Biochemist: The target is a fungal N-terminal domain-containing protein from the Colletotrichum orbiculare species complex.

Its sequence is: MEVSLGVIALTGQIVNTSLRLKRVIDSFNSAEDAFVNLRFKLECTAQTCGAARQIIEDEEESSDAPPSLLRKQGPVLLAEIDKSLRKLEELLPKSDIKGKKPRRARQGIHSFLKSDTMATLSRHLDEEVFLLTTMLTLTVW

The starting 75-residue minibinder is: MSFLDRLFENPAELLFYLRPHVELIEEIAELRREKRRVRRSGEDSEEVIRALDEMEEEAKPELREVWSKIMELVQ

Predicted starting complex, target first:
């Protein structure tokens, strides 16, 4: 019961952060690989976390058995994913996206998306999402 | 250098396999949720439960195939 409430809050934050980041990326209307890849990663992250939330809630409703690995470790992993997305949002250049210099804002974000910092953050997020997907797979297998 | 290193170096490839995998997971979870709903209704719905069981069993080979592809990339 308490696990479900924390998972609902974490997933809501993940979805909201993903949507904010997608809106920033979409505002540049770019077909470049760096922008497209980040958009897809954000969509997949939100979808995977939403699936995890729903399955954890299903398990809490129906189970008088010991908690599964997903129920025990899923909330911790969701917290790590939330942290990774918030760090991405914090590090995204605070250029004047709505202001007077949209070309400079685009170049700043483009440079960041190709940076070593972004590569490290992206790899970490990929690992977290893969681990969560593994837990989901084991749960429905 | 391992397949794991190559997989995480190419995030588009990871996402290409993970999205359909998660969609299959969601489908199976929804079928299980629907079975619980039908059972809780108290109605004698053996035909509905059997149909949902068949749909789940049809989805599982697909889930195993996509997961096998993902694990090949990780190895």
């Amino acid at each position: 019961m308490e696990v479900s409430l924390g998972v609902i809050a974490l997933t809501g934050q993940i979805v909201n952060t993903s949507l904010r980041l997608k809106r920033v990326i979409d505002s540049f209307n770019s077909a470049e690989d760096a922008f497209v890849n980040l958009r897809f990663k954000l969509e997949c992250t939100a979808q995977t976390c939403g699936a995890a939330r729903q399955i954890i809630e299903d398990e809490e409703e129906s189970s008088d058995a010991p908690p599964s690995l997903l129920r025990k470790q899923g909330p911790v992993l969701l917290a790590e994913i939330d942290k990774s997305l918030r760090k991405l949002e914090e590090l995204l250049p605070k250029s004047d996206i709505k202001g007077k210099k949209p070309r400079r804002a685009r170049q700043g974000i483009h440079s960041f998306l190709k940076s070593d910092t972004m590569a490290t953050l992206s790899r970490h997020l990929d690992e977290e999402v893969f681990l969560l997907t593994t837990m989901l797979t084991l749960t429905v297998w | 250098m391992s397949f794991l290193d190559r997989l995480f170096e190419n995030p588009a490839e990871l996402l290409f396999y993970l999205r359909p995998h998660v969609e299959l997971i969601e489908e199976i979870a929804e079928l299980r949720r629907e079975k619980r709903r039908v059972r809780r209704s108290g109605e004698d719905s053996e035909e509905v439960i059997r149909a949902l069981d068949e749909m789940e069993e049809e989805a599982k080979p697909e889930l195993r195939e996509v997961w096998s592809k993902i694990m090949e990339l990780v190895q």

Where does it sit?

Structural biologist: On a largely helical surface formed by two stretches of the target, Val36 to Ser62 and Ser122 to Trp141. Every structure and binding effect here is computed, not measured.

Biochemist: Tell me plainly whether the first round, I25E, R36E and K60F, helps or harms binding.

Structural biologist: It harms predicted binding badly, leaving no reliable pose. Originally, binder Ile25 rests on target Leu136 and Val140, Arg36 pairs with target Asp58, and Lys60 grazes the target's C-terminus. The glutamates plausibly put charge against a hydrophobic patch and repel Asp58, though no mutation is isolated.

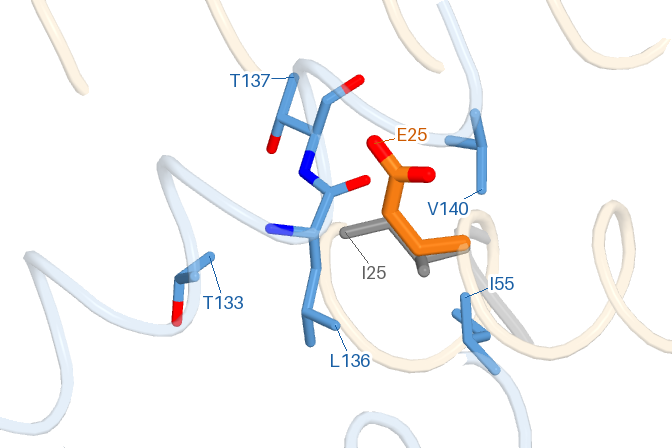
I25E overlaid on the earlier pose near target Leu136 and Val140, with the old side chain gray, the new one orange and target residues blue. Only one of the repeated predictions is pictured each time, with dashes for its possible hydrogen bonds; the text goes by what most predictions agree on, which may be fewer bonds.

Biochemist: Do L15Y, R64I and W67S undermine what the starting design does well?

Structural biologist: Yes, severely, and again no dependable complex is predicted. Binder Leu15 normally meets target Phe40, Arg64 meets target Trp141, and Trp67 spans target Phe130, Thr134, Thr137 and Trp141. Serine could hardly cover that surface, but any of the three may contribute.

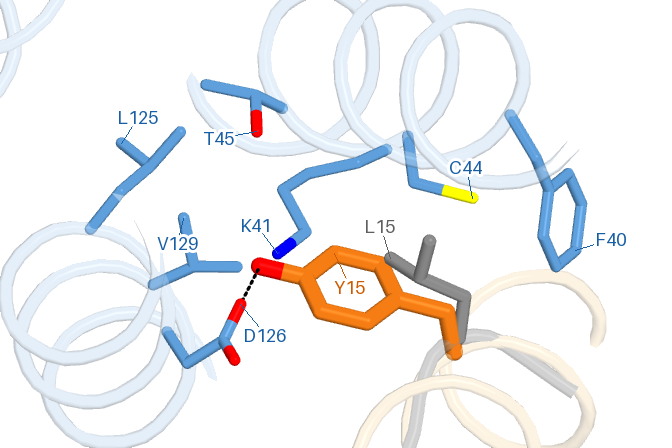
L15Y near target Phe40, Lys41 and Cys44.

Biochemist: Do R33Q and R40K weaken binding?

Structural biologist: Yes, in the prediction, so the starting design remains our baseline. Binder position 33 trades a salt bridge with target Asp58 for a hydrogen bond to Gln54, and position 40 loses its hydrogen bond to the target's Glu61 backbone. This acidic patch may prefer arginine's reach and charged, multiply bonding tip.

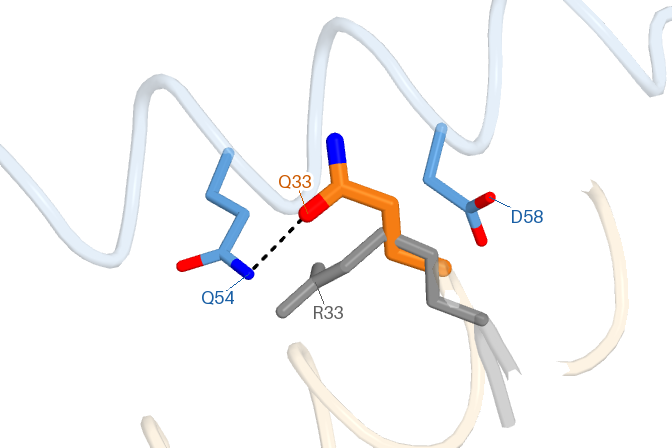
R33Q with target Gln54 and Asp58.

Biochemist: Do H21L, I25V and E62Q help or harm?

Structural biologist: They help predicted binding, and all enter the baseline. Binder His21 hydrogen-bonds to target Thr137, whereas Leu21 lies against Thr133. The binder's Val25 keeps the isoleucine's partners, position 62 has no lasting contact either way, and Leu63 shifts from target Trp141 to Thr137. Binder Asp5 also gains a salt bridge with target Arg123. Nonpolar packing around the threonines may contribute, but credit belongs to the set.

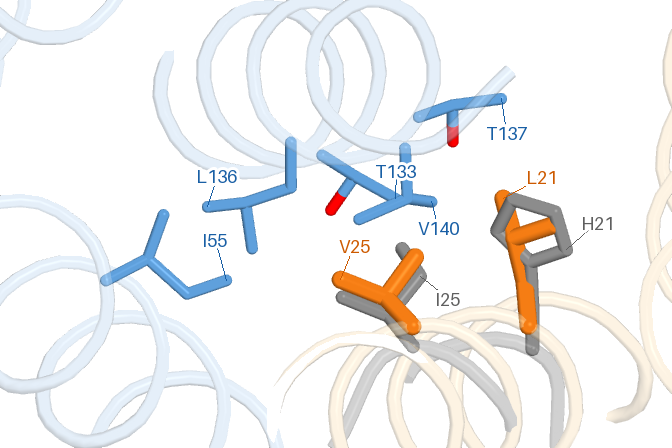
I25V and H21L near target Thr133, Leu136, Thr137 and Val140.

Biochemist: Does F8A undermine that baseline?

Structural biologist: No, it is predicted to keep pace, but isn't retained. Binder Phe8's contacts with target Asp126, Glu127 and Phe130 disappear. Perhaps in compensation, binder Leu7 reaches Asp126 and binder Arg40 forms a salt bridge with target Glu61.

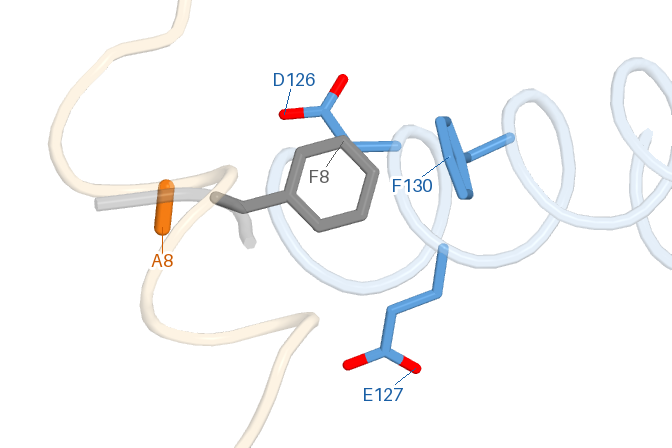
F8A with target Asp126, Glu127 and Phe130.

Biochemist: Do A12D and F16N weaken binding?

Structural biologist: No, they strengthen it in the model, and both carry forward. Binder Asp12 only brushes target Asn37, and position 16 has no persistent partner before or after. Binder Arg40 pairs with target Glu61, and binder Asp5 escapes the like charge of target Glu127, although binder Leu15 loses target Cys44. Any benefit seems indirect.

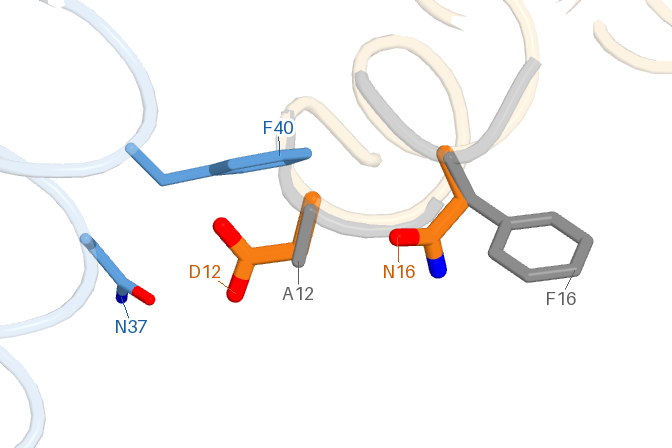
A12D and F16N with target Asn37 and Phe40.

Biochemist: Plainly, does L18Q help or harm?

Structural biologist: Neither, really, by prediction, so leucine stays. Binder Leu18 presses against target Phe130 and Thr133, which glutamine merely skims. Binder Leu15 regains target Cys44, while the Arg40 salt bridge goes. Close packing at 18 appears dispensable here.

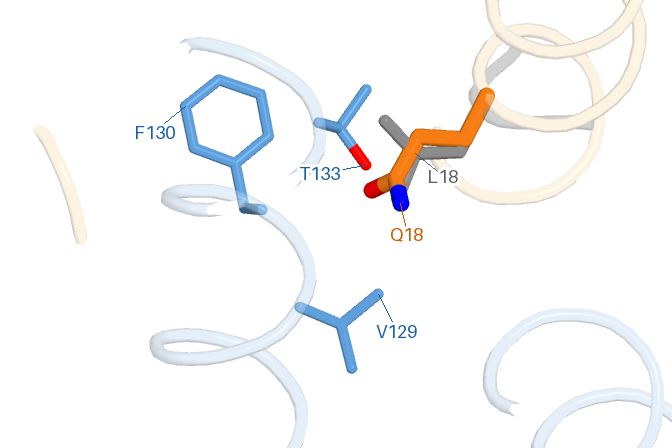
L18Q with target Val129, Phe130 and Thr133.

Biochemist: Do F8S, P11S and R64K undermine the baseline?

Structural biologist: Yes, predicted binding falls. Binder Phe8's spread across target Arg123, Asp126, Glu127 and Phe130 shrinks to a serine hydrogen bond with Asp126. Binder Ser11 grazes target Asn37, where proline has no steady partner. Lys64 still lies on target Trp141 but lacks arginine's hydrogen bond to its backbone. This round can't apportion the loss.

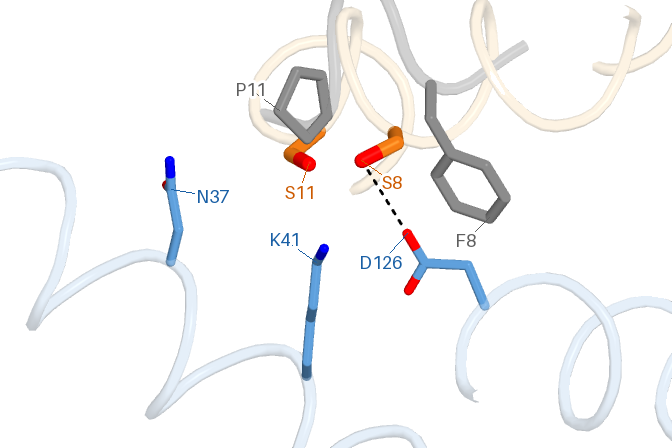
F8S and P11S near target Asn37, Lys41 and Asp126, with the old binder overlaid on the new pose.

Biochemist: Does R19F weaken binding?

Structural biologist: No, it strengthens predicted binding and joins the baseline. Binder Arg19 touches target Phe40 and forms a salt bridge with Glu43; the phenylalanine instead lies across target Glu43, Cys44 and Gln47. An exposed salt bridge competes with water, so burying surface under a ring may be worth more.

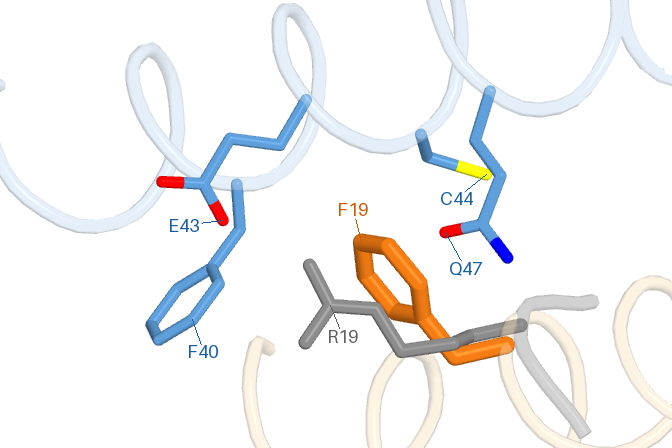
R19F with target Phe40, Glu43, Cys44 and Gln47.

Biochemist: Do F8E and R64K help or harm?

Structural biologist: They harm modelled binding greatly. In this baseline, binder Phe8 nestles among target Lys41, Asp126, Val129 and Phe130. Glutamate makes only glancing contacts, binder Leu4 and Leu7 lose Phe130 as Phe3 gains it, and Lys64 again lacks the backbone bond. An acid probably suits this partly hydrophobic, partly acidic spot poorly, though two things change at once.

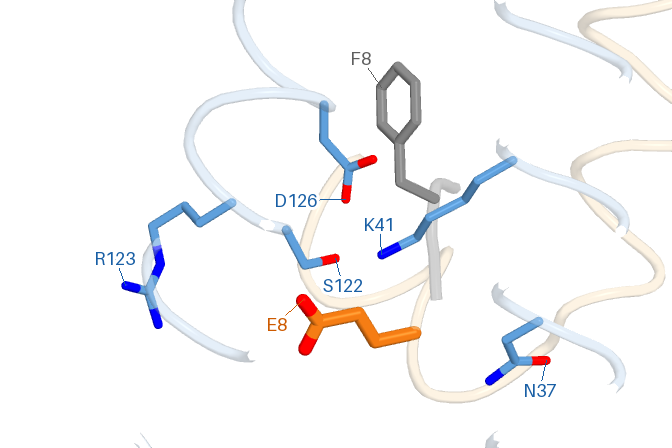
F8E near target Asn37, Lys41 and Arg123, with the old binder overlaid on the new pose.

Biochemist: Do L7I, F8S and F19A undermine the baseline?

Structural biologist: Yes, heavily, according to the prediction. Binder position 7 moves from target Phe130 to Asp126, Ser8 scarcely reaches target Arg123, and Ala19 keeps none of the ring's packing. Binder Glu9 also loses its salt bridge with target Lys41. Removing both rings probably sacrifices too much buried surface.

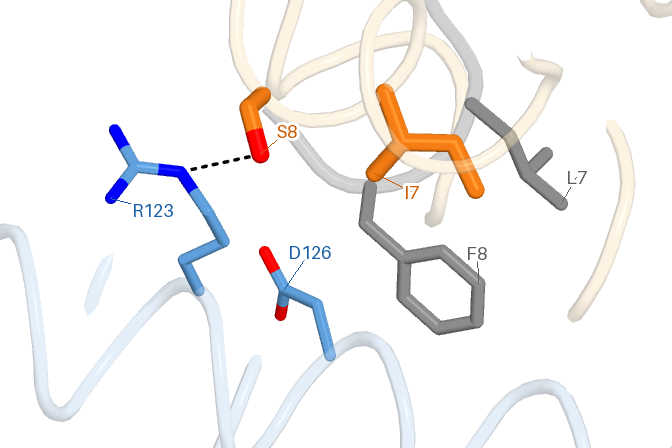
F8S and L7I near target Arg123 and Asp126, with the old binder overlaid on the new pose.

Biochemist: Does R64K alone weaken binding?

Structural biologist: No, predicted binding looks unaffected, and arginine stays. Lysine loses the backbone hydrogen bond but still leans on target Trp141. That points to F8E as the main cause of the earlier pair's large drop.

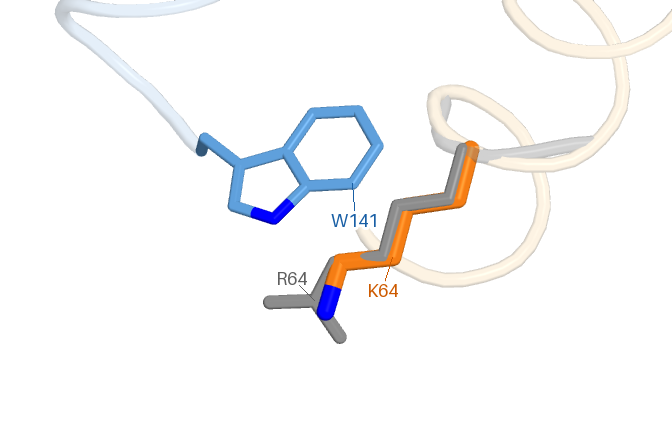
R64K with target Trp141.

Biochemist: Does W67F help or harm?

Structural biologist: Neither, in the model, and the baseline keeps tryptophan. Phenylalanine gives up target Phe130 but holds Thr134, Thr137 and Trp141, so a smaller aromatic ring seems sufficient.

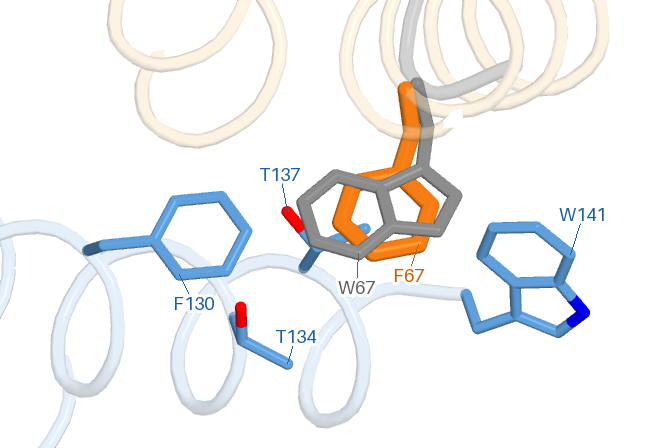
W67F with target Phe130, Thr134, Thr137 and Trp141.

Biochemist: Do F3I, F8S and F19A undermine what the baseline does well?

Structural biologist: Yes, the predicted loss is large. Binder position 3, previously unengaged, reaches target Phe130, but binder Leu4 loses it. Ser8 exchanges the ring's partners for target Arg123, Ala19 barely reaches the target, and Glu9's salt bridge breaks. Again, the missing rings are likely contributors.

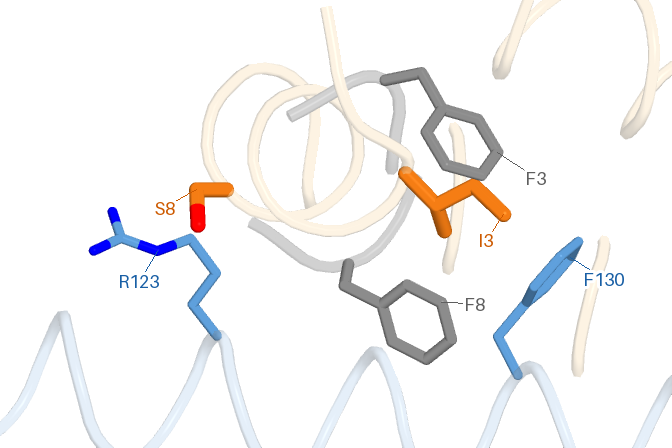
F8S and F3I near target Arg123 and Phe130, with the old binder overlaid on the new pose.

Biochemist: Do P11S and N16V weaken binding?

Structural biologist: Yes, computed binding drops sharply. Binder Pro11 now sits against target Val36, Asn37 and Phe40, and serine loses all that, despite new contacts nearby. Neither residue at binder position 16 engages steadily. Proline may supply both packing and rigidity early in the second helix, but valine, a poor helix former, could also matter.

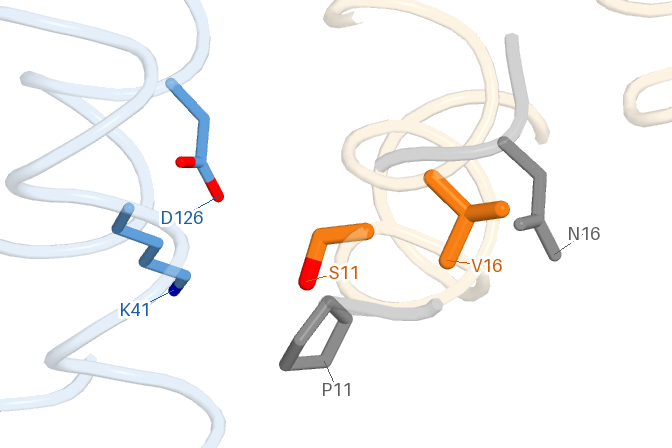
P11S and N16V with target Lys41 and Asp126, with the old binder overlaid on the new pose.

Biochemist: Tell me plainly whether F8Y, I28F and R36L help or harm.

Structural biologist: They harm predicted binding severely, and no trustworthy pose emerges. In the baseline, binder Phe8 fits among target Lys41, Asp126, Val129 and Phe130, Ile28 rests on target Val140, and Arg36 forms a salt bridge with target Asp58. Leucine cannot make that bridge, and the larger side chains at 8 and 28 may crowd their partners, but the effects can't be separated.

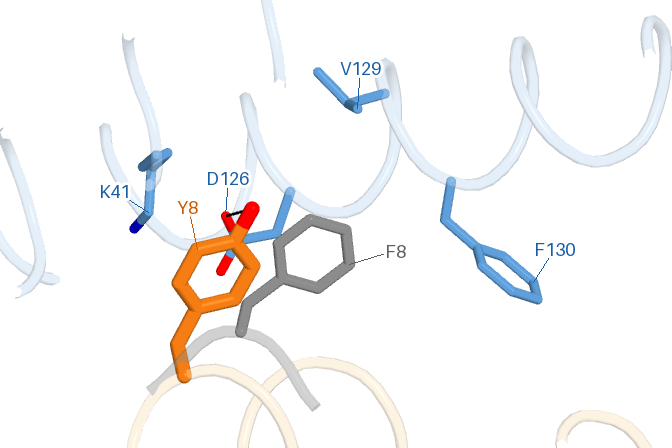
F8Y near target Lys41, Asp126, Val129 and Phe130.

Biochemist: Which design comes out best overall?

Structural biologist: The one carrying A12D, F16N, R19F, H21L, I25V and E62Q. It is predicted to bind far better than the start, with a confidently modelled interface.

Its sequence is: MSFLDRLFENPDELLNYLFPLVELVEEIAELRREKRRVRRSGEDSEEVIRALDEMEEEAKPQLREVWSKIMELVQ

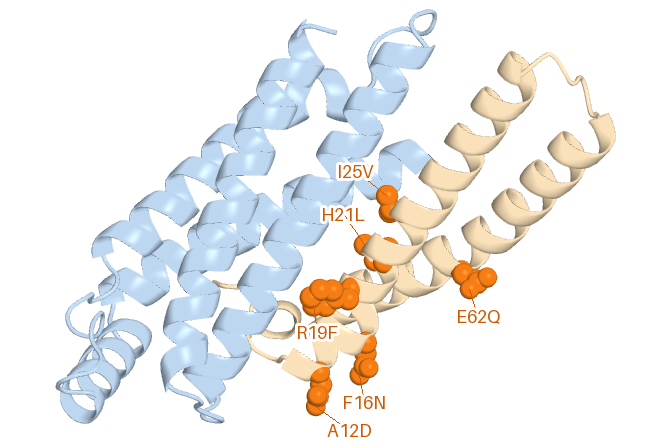
The final complex, with the target pale blue, the binder pale orange and side chains that differ from the start as orange spheres.

Biochemist: So what does this target want from a binder?

Structural biologist: The predictions favor a long nonpolar face on the binder's second helix. Phe19 across target Glu43, Cys44 and Gln47 is the only improvement traced to one mutation. Alongside it, Pro11 and Leu15 cover target Phe40, Leu21 meets target Thr133, and Val25 meets target Leu136 and Val140. Farther along, the favored designs keep binder arginines at 33, 36 and 40, by target Asp58 and Glu61.

On the flanking helices, they favor Phe8 by target Val129 and Phe130, tryptophan or phenylalanine at 67, and arginine or lysine at 64 against target Trp141. Alanine at 8 and glutamine at 18 are tolerated, at least in earlier baselines.

They argue against glutamate at 8 and, from combined mutations only, against acids at 25 and 36, leucine at 36, serine at 11 or 67, and stripping the rings from 8 and 19 together.